The target was a DUF1877 family protein from Streptosporangiales.

Target sequence: MGVLVDYFLIDSDQAAERILASGPAGARLPYLDCKGWLDDPDDLAAELSGRDPSEFGRCLPVADDEESSGVDRVPDEVVAALAAVDDSRLREYADDELLADYERERVTGLRDLAREAVSLGQGMYRWTCV

Starting antibody Fv, numbered sequentially along each chain: VH: QVQLVESGPEMRKPGESLKISCKTSGYDFTKHNLAWVRQLPGKGLQWMGIIYPGFSDTRYHPSVQGHVTMSTDSSLTTAYLQWSSLKASDTGIYYCARIIRYIPGSYAFDSWGQGTLVTVSS VL: DIQLTQSPDSLAVSLGERATINCKSSQSIDGNLASSGSFAWYQHKSGQPPKLLFFWTDIRASGVSDRFSGSGSGTDFTLTIDNLQAEDVALYYCQHGSFSTTNFGQGTKLEIK

Here is the predicted structure of the unmutated complex.
Amino acid sequence: MGVLVDYFLIDSDQAAERILASGPAGARLPYLDCKGWLDDPDDLAAELSGRDPSEFGRCLPVADDEESSGVDRVPDEVVAALAAVDDSRLREYADDELLADYERERVTGLRDLAREAVSLGQGMYRWTCV
Amino acid sequence: QVQLVESGPEMRKPGESLKISCKTSGYDFTKHNLAWVRQLPGKGLQWMGIIYPGFSDTRYHPSVQGHVTMSTDSSLTTAYLQWSSLKASDTGIYYCARIIRYIPGSYAFDSWGQGTLVTVSS
Amino acid sequence: DIQLTQSPDSLAVSLGERATINCKSSQSIDGNLASSGSFAWYQHKSGQPPKLLFFWTDIRASGVSDRFSGSGSGTDFTLTIDNLQAEDVALYYCQHGSFSTTNFGQGTKLEIK
């Protein structure tokens, strides 16, 4: 429950080190707050797109302080699959899975952030801090 | 140069249909999202919804969900706002606006149409 | 729901002087796209569409005079216009925007004294 999880966009892996210490909020970047949501989004992308989970990779570590925090990159194929999901499919999934309101907001937020990543030509990243 | 040119003023009675347009030029239509923003009499600016041309998708503010339809024609680089049944309370000025692309999720509007006055009265 | 309250509702400032417009939000605006998102300022002159002045609090939009500045954090935001000119007469709006909601302040009318 106490694990910070923030999704955000940056241009490349090289910028991730500056995010490590204080997260995207401390670096004054826009972010999506997904506190406590530790699962990689690969299975979510597969479920929402109806594609085989084996088509999607797991998040790739790009920075780590070896104690409390790390930055991962979300694979581009996961980002692309999330970006392609429309609101009708999101409502269907949320209803079928009986998602609580905050869970619906996070799933929709990930889809929206993925669309921004595609539109801007940026990578999607995840910051975690214990 | 970026331009958003809206269709001209409209007068209607309650219950009538209406479709207004926002013709864009000077940028790649699929690279920026668009919004409709209205100003009702005596009120400030109010966001109505977002169109995602690159993903052929739309999102409505709950207050207008089911009352309006937003659409695009990419070959004409044009966005539309449509009512099937107007109400007197729809009287106002309707702006189309381009969402800034510089920072993700800012939802700031960097280019605006000139506004379409819609008057709905008996 | 994040409410934005501007102050004052109107002000009159002499040519060449400084105008200050404040906007206070009901919740902190800190870049969290799931809630409050980011903050912007607009100028709306009579007979013209609104014009973006600042986004992300203090990033100047294209074509905006350096006489204008945006500042603030948390719940308190300020638009400052130095060396006021006649062309600055307008309504000014603050705005927040996130993935889930967007809202504008009620507006502040700026006039020449």
């Amino acid at each position: 429950m106490g694990v910070l999880v923030d999704y955000f966009l940056i241009d490349s892996d090289q910028a991730a080190e500056r995010i490590l210490a204080s997260g995207p909020a401390g670096a004054r970047l826009p972010y999506l707050d997904c506190k406590g949501w530790l699962d990689d989004p690969d299975d979510l992308a597969a479920e929402l797109s109806g594609r085989d989970p084996s088509e999607f990779g797991r998040c790739l570590p790009v920075a780590d302080d070896e104690e409390s925090s790390g930055v991962d990159r979300v694979p581009d194929e996961v980002v692309a699959a999330l970006a392609a999901v429309d609101d009708s499919r999101l409502r269907e999934y949320a209803d079928d899975e009986l998602l609580a309101d905050y869970e619906r907001e996070r799933v929709t937020g990930l889809r929206d952030l993925a669309r921004e990543a595609v539109s801007l030509g940026q990578g999607m990243y995840r910051w975690t801090c214990v | 140069q970026v331009q958003l040119v809206e269709s001209g003023p409209e007068m209607r009675k309650p219950g009538e249909s209406l479709k207004i347009s926002c013709k864009t030029s000077g940028y790649d239509f699929t690279k920026h999202n668009l919004a409709w923003v209205r100003q009702l009499p005596g009120k400030g600016l109010q966001w109505m919804g977002i169109i995602y041309p690159g993903f052929s998708d739309t999102r409505y503010h709950p207050s207008v969900q089911g009352h309006v339809t937003m659409s695009t024609d990419s070959s004409l680089t044009t966005a539309y706002l449509q009512w099937s049944s107007l109400k007197a309370s729809d009287t106002g000025i309707y702006y189309c606006a381009r969402i800034i692309r510089y920072i993700p999720g800012s939802y700031a509007f960097d280019s605006w149409g000139q506004g379409t006055l819609v008057t709905v009265s008996s | 729901d994040i409410q934005l309250t501007q102050s004052p509702d109107s002000l009159a400032v002499s040519l060449g002087e400084r105008a200050t417009i404040n906007c206070k939000s009901s919740q902190s605006i800190d870049g969290n796209l799931a809630s409050s998102g980011s903050f912007a300022w607009y100028q709306h002159k009579s007979g013209q569409p609104p014009k973006l002045l600042f986004f992300w609090t203090d990033i100047r939009a294209s074509g905006v005079s350096d006489r204008f500045s945006g500042s603030g954090s948390g719940t308190d935001f300020t638009l400052t216009i130095d060396n006021l000119q006649a062309e600055d007469v307008a309504l000014y709006y603050c705005q927040h925007g996130s993935f889930s909601t967007t809202n504008f302040g009620q507006g502040t009318k700026l006039e020449i004294k």

No binder described here was made or assayed, and all structures and binding effects are predictions.

The first trial changed heavy-chain tyrosine 52 to tryptophan, heavy-chain phenylalanine 55 to tyrosine and light-chain phenylalanine 99 to tyrosine. With these replacements, the Fv became a tighter predicted binder, and all were kept. Light-chain Tyr99 added a hydrogen bond to target Glu116, heavy-chain Tyr55 still lay against target Arg115, and heavy-chain Trp52 made only marginal contact. Their contributions could not be separated.

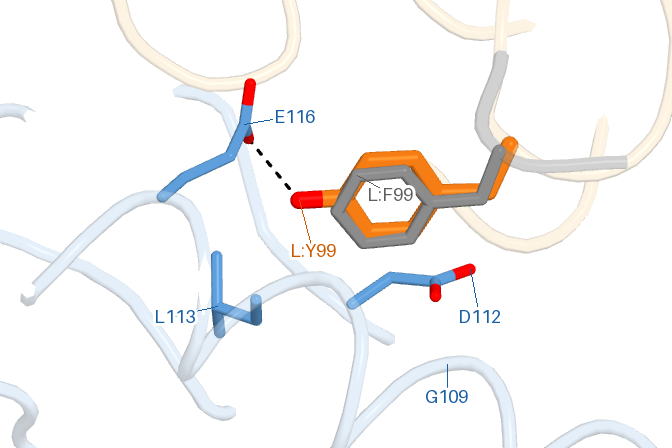
Light-chain phenylalanine 99 to tyrosine near target Asp112 and Glu116, with the old side chain gray, the new one orange and the target blue. Each close-up shows one of several predicted models, with close polar atoms joined by dashes; a bond that most other predictions lack is treated as absent in the text.

The sequence containing heavy-chain arginine 59 to glutamine, light-chain asparagine 32 to histidine and light-chain leucine 33 to valine was predicted to bind far more loosely than the best design so far. No reliable complex emerged. Heavy-chain Arg59 had formed a salt bridge with target Asp112, which neutral glutamine cannot do, and both light-chain residues had rested on target Tyr31.

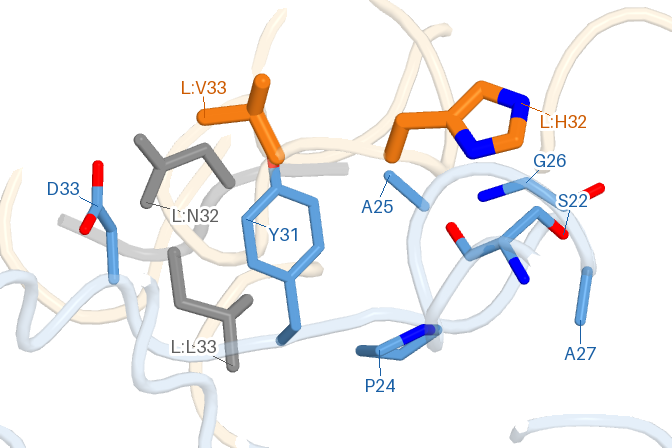
Light-chain asparagine 32 to histidine and leucine 33 to valine, overlaid on the earlier pose near target Tyr31 and Asp33.

Carrying heavy-chain tryptophan 52 to phenylalanine, heavy-chain proline 104 to histidine and light-chain tryptophan 56 to leucine, the binder was expected to attach much less firmly. Heavy-chain Pro104 had packed against target Leu9 and Leu120, and light-chain Trp56 against target Pro30. Neither successor kept these contacts, suggesting a cost from lost nonpolar packing.

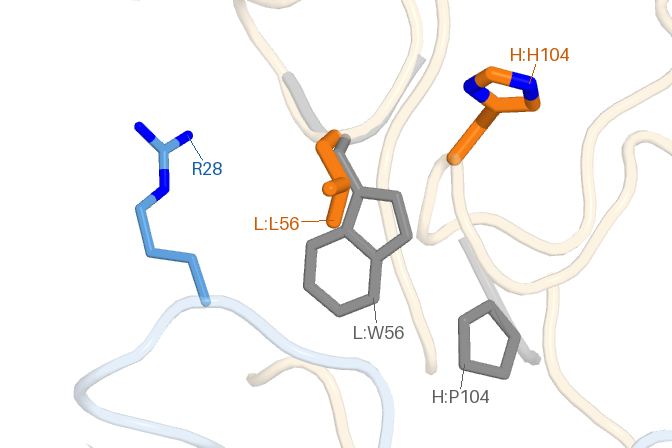
Heavy-chain proline 104 to histidine and light-chain tryptophan 56 to leucine, with target Arg28.

Changing heavy-chain threonine 58 to lysine, light-chain leucine 33 to alanine and light-chain tyrosine 99 to glycine greatly impaired predicted binding and left the pose uncertain. Heavy-chain Thr58 had been peripheral. The likelier cause was the removal of light-chain bulk that had covered target Pro30, Tyr31 and Leu113.

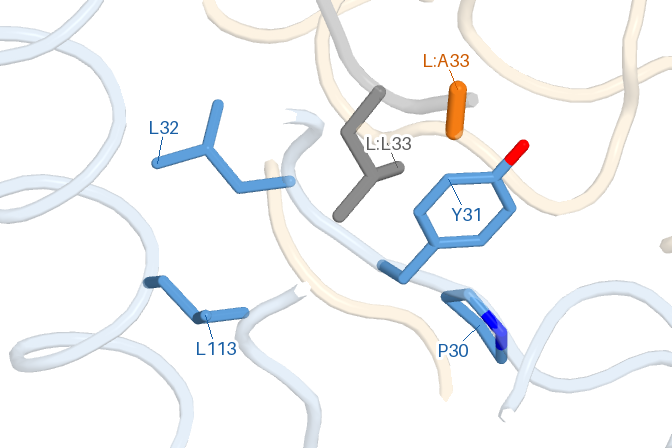
Light-chain leucine 33 to alanine near target Pro30, Tyr31 and Leu113.

Once light-chain glycine 31 to lysine was introduced alone, the Fv became a far weaker predicted binder, with no dependable pose. The glycine had formed a backbone hydrogen bond with target Tyr31 in an exposed loop. Lysine could in principle make the same bond, so the contacts did not explain the loss.

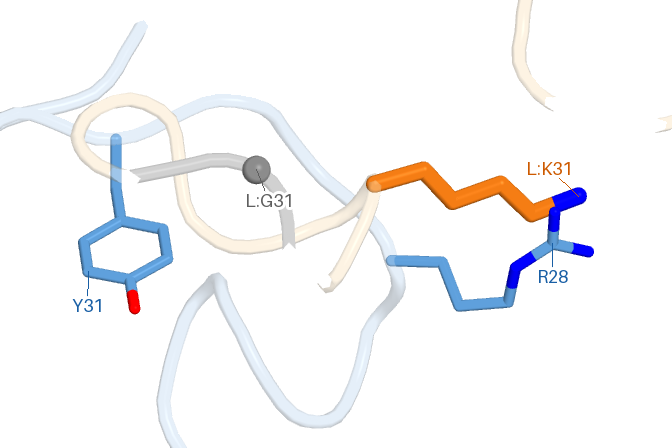
Light-chain glycine 31 to lysine, overlaid on the earlier pose near target Arg28 and Tyr31.

The sequence with light-chain asparagine 32 to alanine and leucine 33 to isoleucine bound much more loosely in the prediction and could not be placed reliably. Both original residues had packed against target Tyr31, and the leucine had also bonded to its backbone. Isoleucine is similarly hydrophobic but branches nearer the backbone, so shape may have mattered, although the alanine could equally have been responsible.

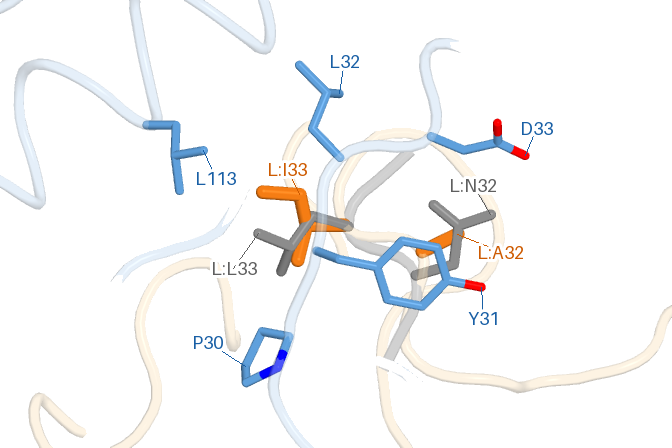
Light-chain asparagine 32 to alanine and leucine 33 to isoleucine near target Pro30, Tyr31 and Asp33.

Carrying only heavy-chain aspartate 57 to leucine, the binder was predicted to attach far less firmly, and its position became uncertain. The aspartate, in CDR-H2, had formed salt bridges with target Arg111 and Arg115 and a hydrogen bond to the backbone of target Asp87. Leucine offers neither charge nor a polar side chain. These interactions apparently outweighed any repulsion between the two aspartates.

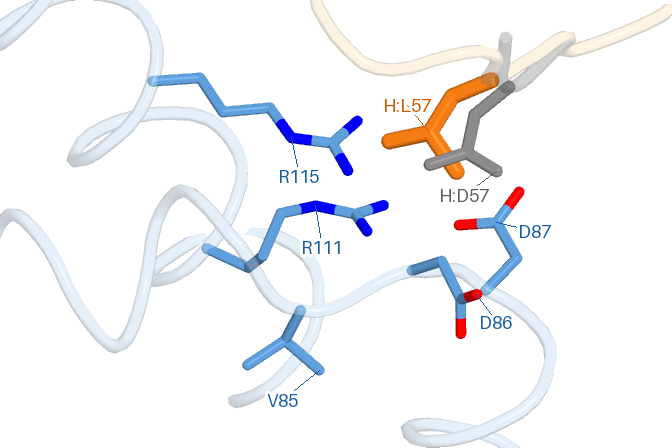
Heavy-chain aspartate 57 to leucine, overlaid on the earlier pose near target Asp87, Arg111 and Arg115.

Changing heavy-chain arginine 101 to tryptophan and light-chain tyrosine 99 to serine sharply impaired computed binding. The tryptophan kept contact with target Leu120 but lacked the arginine's hydrogen bonds to target Ser119. The serine bonded to target Asp112 but no longer reached Leu113 or Glu116, probably a poor exchange for a ring lying along that helix.

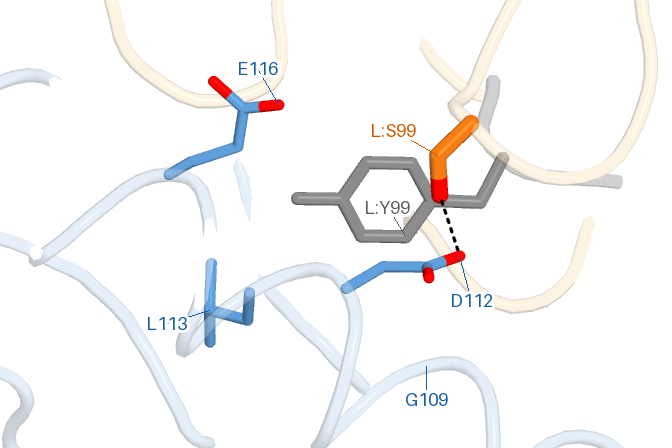
Light-chain tyrosine 99 to serine near target Asp112, Leu113 and Glu116.

Once heavy-chain aspartate 57 to proline, light-chain glycine 31 to serine and light-chain tyrosine 99 to phenylalanine were introduced, the Fv became a much weaker predicted binder without a credible pose. Proline, like leucine earlier, removed the charge that paired with target Arg111 and Arg115. That alone could have accounted for the result.

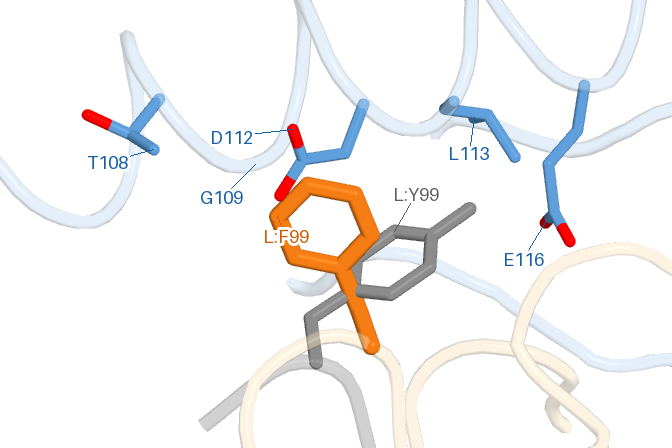
Light-chain tyrosine 99 to phenylalanine, overlaid on the earlier pose near target Asp112, Leu113 and Glu116.

The sequence containing heavy-chain arginine 101 to leucine and light-chain glycine 31 to tyrosine was predicted to bind more tightly and became the best design so far. The leucine, in CDR-H3, packed against target Ser119 and Leu120 in place of the arginine's hydrogen bonds. The tyrosine, in CDR-L1, kept the backbone bond and spread over target Arg28, Leu29, Pro30 and Tyr31. Added packing at either site may have outweighed the lost polar contacts.

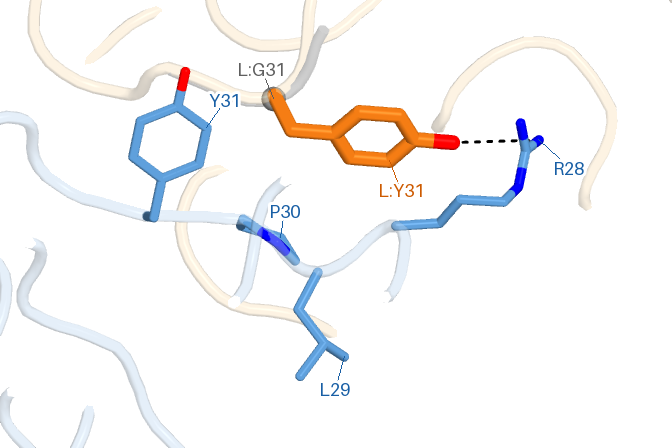
Light-chain glycine 31 to tyrosine beside target Arg28, Leu29, Pro30 and Tyr31.

Carrying heavy-chain tryptophan 52 to tyrosine, heavy-chain isoleucine 103 to phenylalanine and light-chain tyrosine 31 to arginine, the binder was expected to attach about as firmly as before, and the replacements were not kept. The phenylalanine and arginine only grazed target Pro30, where their predecessors had packed. New contacts from heavy-chain Leu101 to target Glu116 and heavy-chain Pro104 to target Pro30 may have compensated. The tolerance of arginine suggested that charge alone did not explain the earlier lysine result.

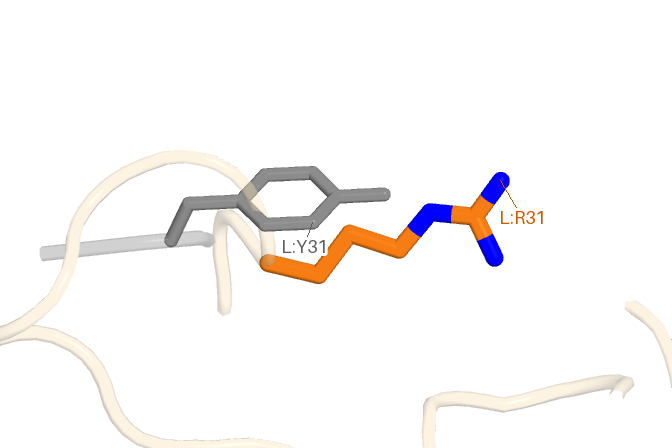
Light-chain tyrosine 31 to arginine, with no target residue close enough to be drawn.

Changing light-chain tyrosine 31 to glycine and asparagine 32 to glycine severely impaired predicted binding, and no trustworthy complex was obtained. Both side chains had lain against the target loop around Tyr31. Glycine had previously served at position 31, so the loss of the asparagine or the flexibility of adjacent glycines was a plausible cause.

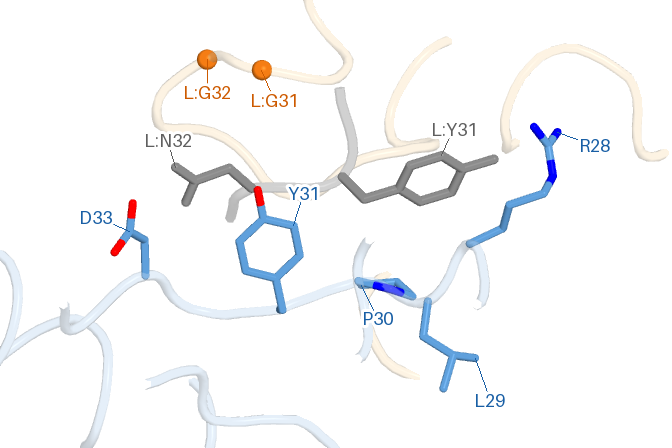
Light-chain tyrosine 31 and asparagine 32 to glycine, overlaid on the earlier pose near target Arg28 to Tyr31 and Asp33.

Once heavy-chain tryptophan 52 to tyrosine, heavy-chain leucine 101 to phenylalanine and light-chain asparagine 32 to glycine were introduced, the Fv became a far weaker predicted binder. The phenylalanine only brushed target Leu120, and the glycine traded packing on target Tyr31 for a backbone bond. Heavy-chain Ile103 also left target Pro30, suggesting a poorer fit on the loop as well as the helix.

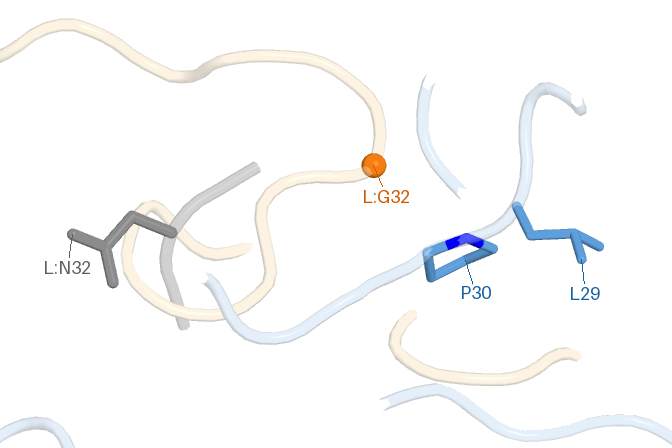
Light-chain asparagine 32 to glycine, with target Leu29 and Pro30.

The sequence containing heavy-chain tyrosine 55 to phenylalanine, heavy-chain leucine 101 to lysine and light-chain leucine 33 to phenylalanine was predicted to bind far more loosely, with an unresolved pose. Heavy-chain Phe55 had been tolerated in the starting design. More likely, lysine packed poorly against target Leu120, or the light-chain ring crowded target Pro30 and Tyr31.

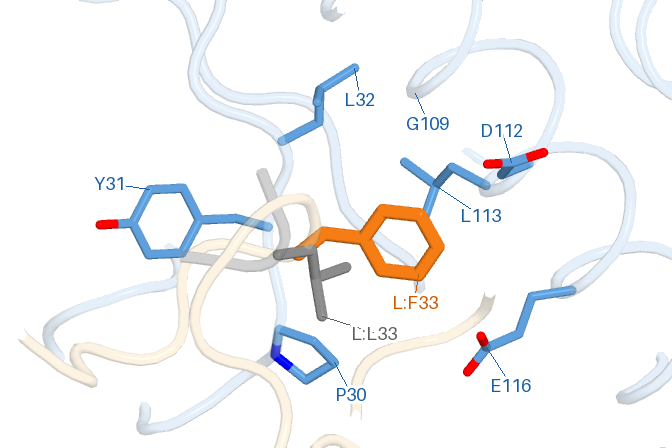
Light-chain leucine 33 to phenylalanine near target Pro30, Tyr31 and Leu113.

Carrying only light-chain tyrosine 99 to phenylalanine, the binder was predicted to attach more firmly, and the replacement was kept. The ring, in CDR-L3, still covered target Gly109, Asp112, Leu113 and Glu116 but lost its hydrogen bond to Glu116. That bond may not have repaid the cost of removing water from the hydroxyl. The first trial's gain therefore probably came from its heavy-chain replacements.

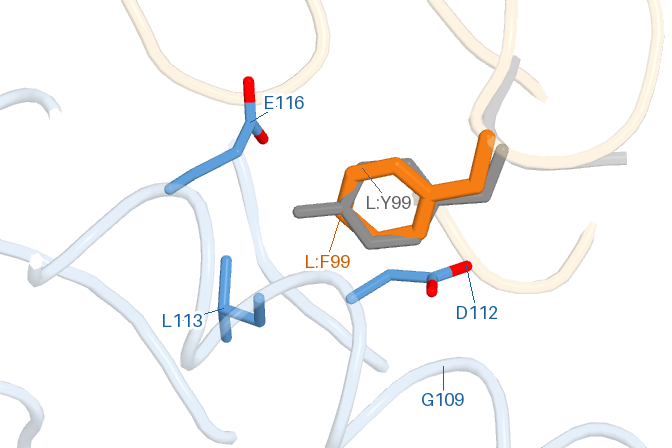
Light-chain tyrosine 99 to phenylalanine near target Gly109, Asp112, Leu113 and Glu116.

This was the best design overall, predicted to bind far better than the start through a confidently modelled interface. It differed by heavy-chain Trp52, Tyr55 and Leu101 and light-chain Tyr31.

Final sequence: VH: QVQLVESGPEMRKPGESLKISCKTSGYDFTKHNLAWVRQLPGKGLQWMGIIWPGYSDTRYHPSVQGHVTMSTDSSLTTAYLQWSSLKASDTGIYYCARIILYIPGSYAFDSWGQGTLVTVSS VL: DIQLTQSPDSLAVSLGERATINCKSSQSIDYNLASSGSFAWYQHKSGQPPKLLFFWTDIRASGVSDRFSGSGSGTDFTLTIDNLQAEDVALYYCQHGSFSTTNFGQGTKLEIK

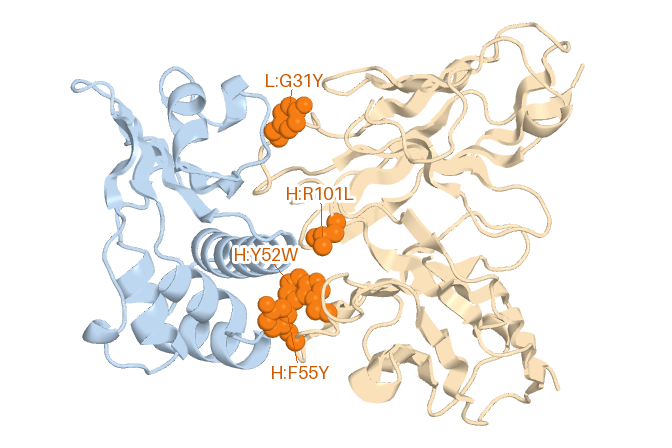
The final complex, with the target pale blue, the binder pale orange and the side chains that differ from the start as orange spheres.

The predictions favored a binder that gripped both the target helix from Gly109 to Leu120 and the loop from Arg28 to Asp33. On the helix, they favored a carboxylate at heavy-chain 57 facing target Arg111 and Arg115, and a nonpolar ring at light-chain 99 over target Leu113. Less directly, they supported heavy-chain Trp52 and Tyr55 against target Arg115, heavy-chain Arg59 opposite target Asp112, and compact nonpolar residues at heavy-chain 101 and 104 against target Leu120. On the loop, the preferred design used light-chain Tyr31, Asn32, Leu33 and Trp56 to combine packing with backbone hydrogen bonds.

The clearest replacements to avoid were leucine at heavy-chain 57 and lysine at light-chain 31, each unfavorable alone. Replacements at light-chain 32 or 33, small residues at light-chain 99 and aromatic residues at heavy-chain 101 also consistently accompanied large predicted losses, although always alongside other changes.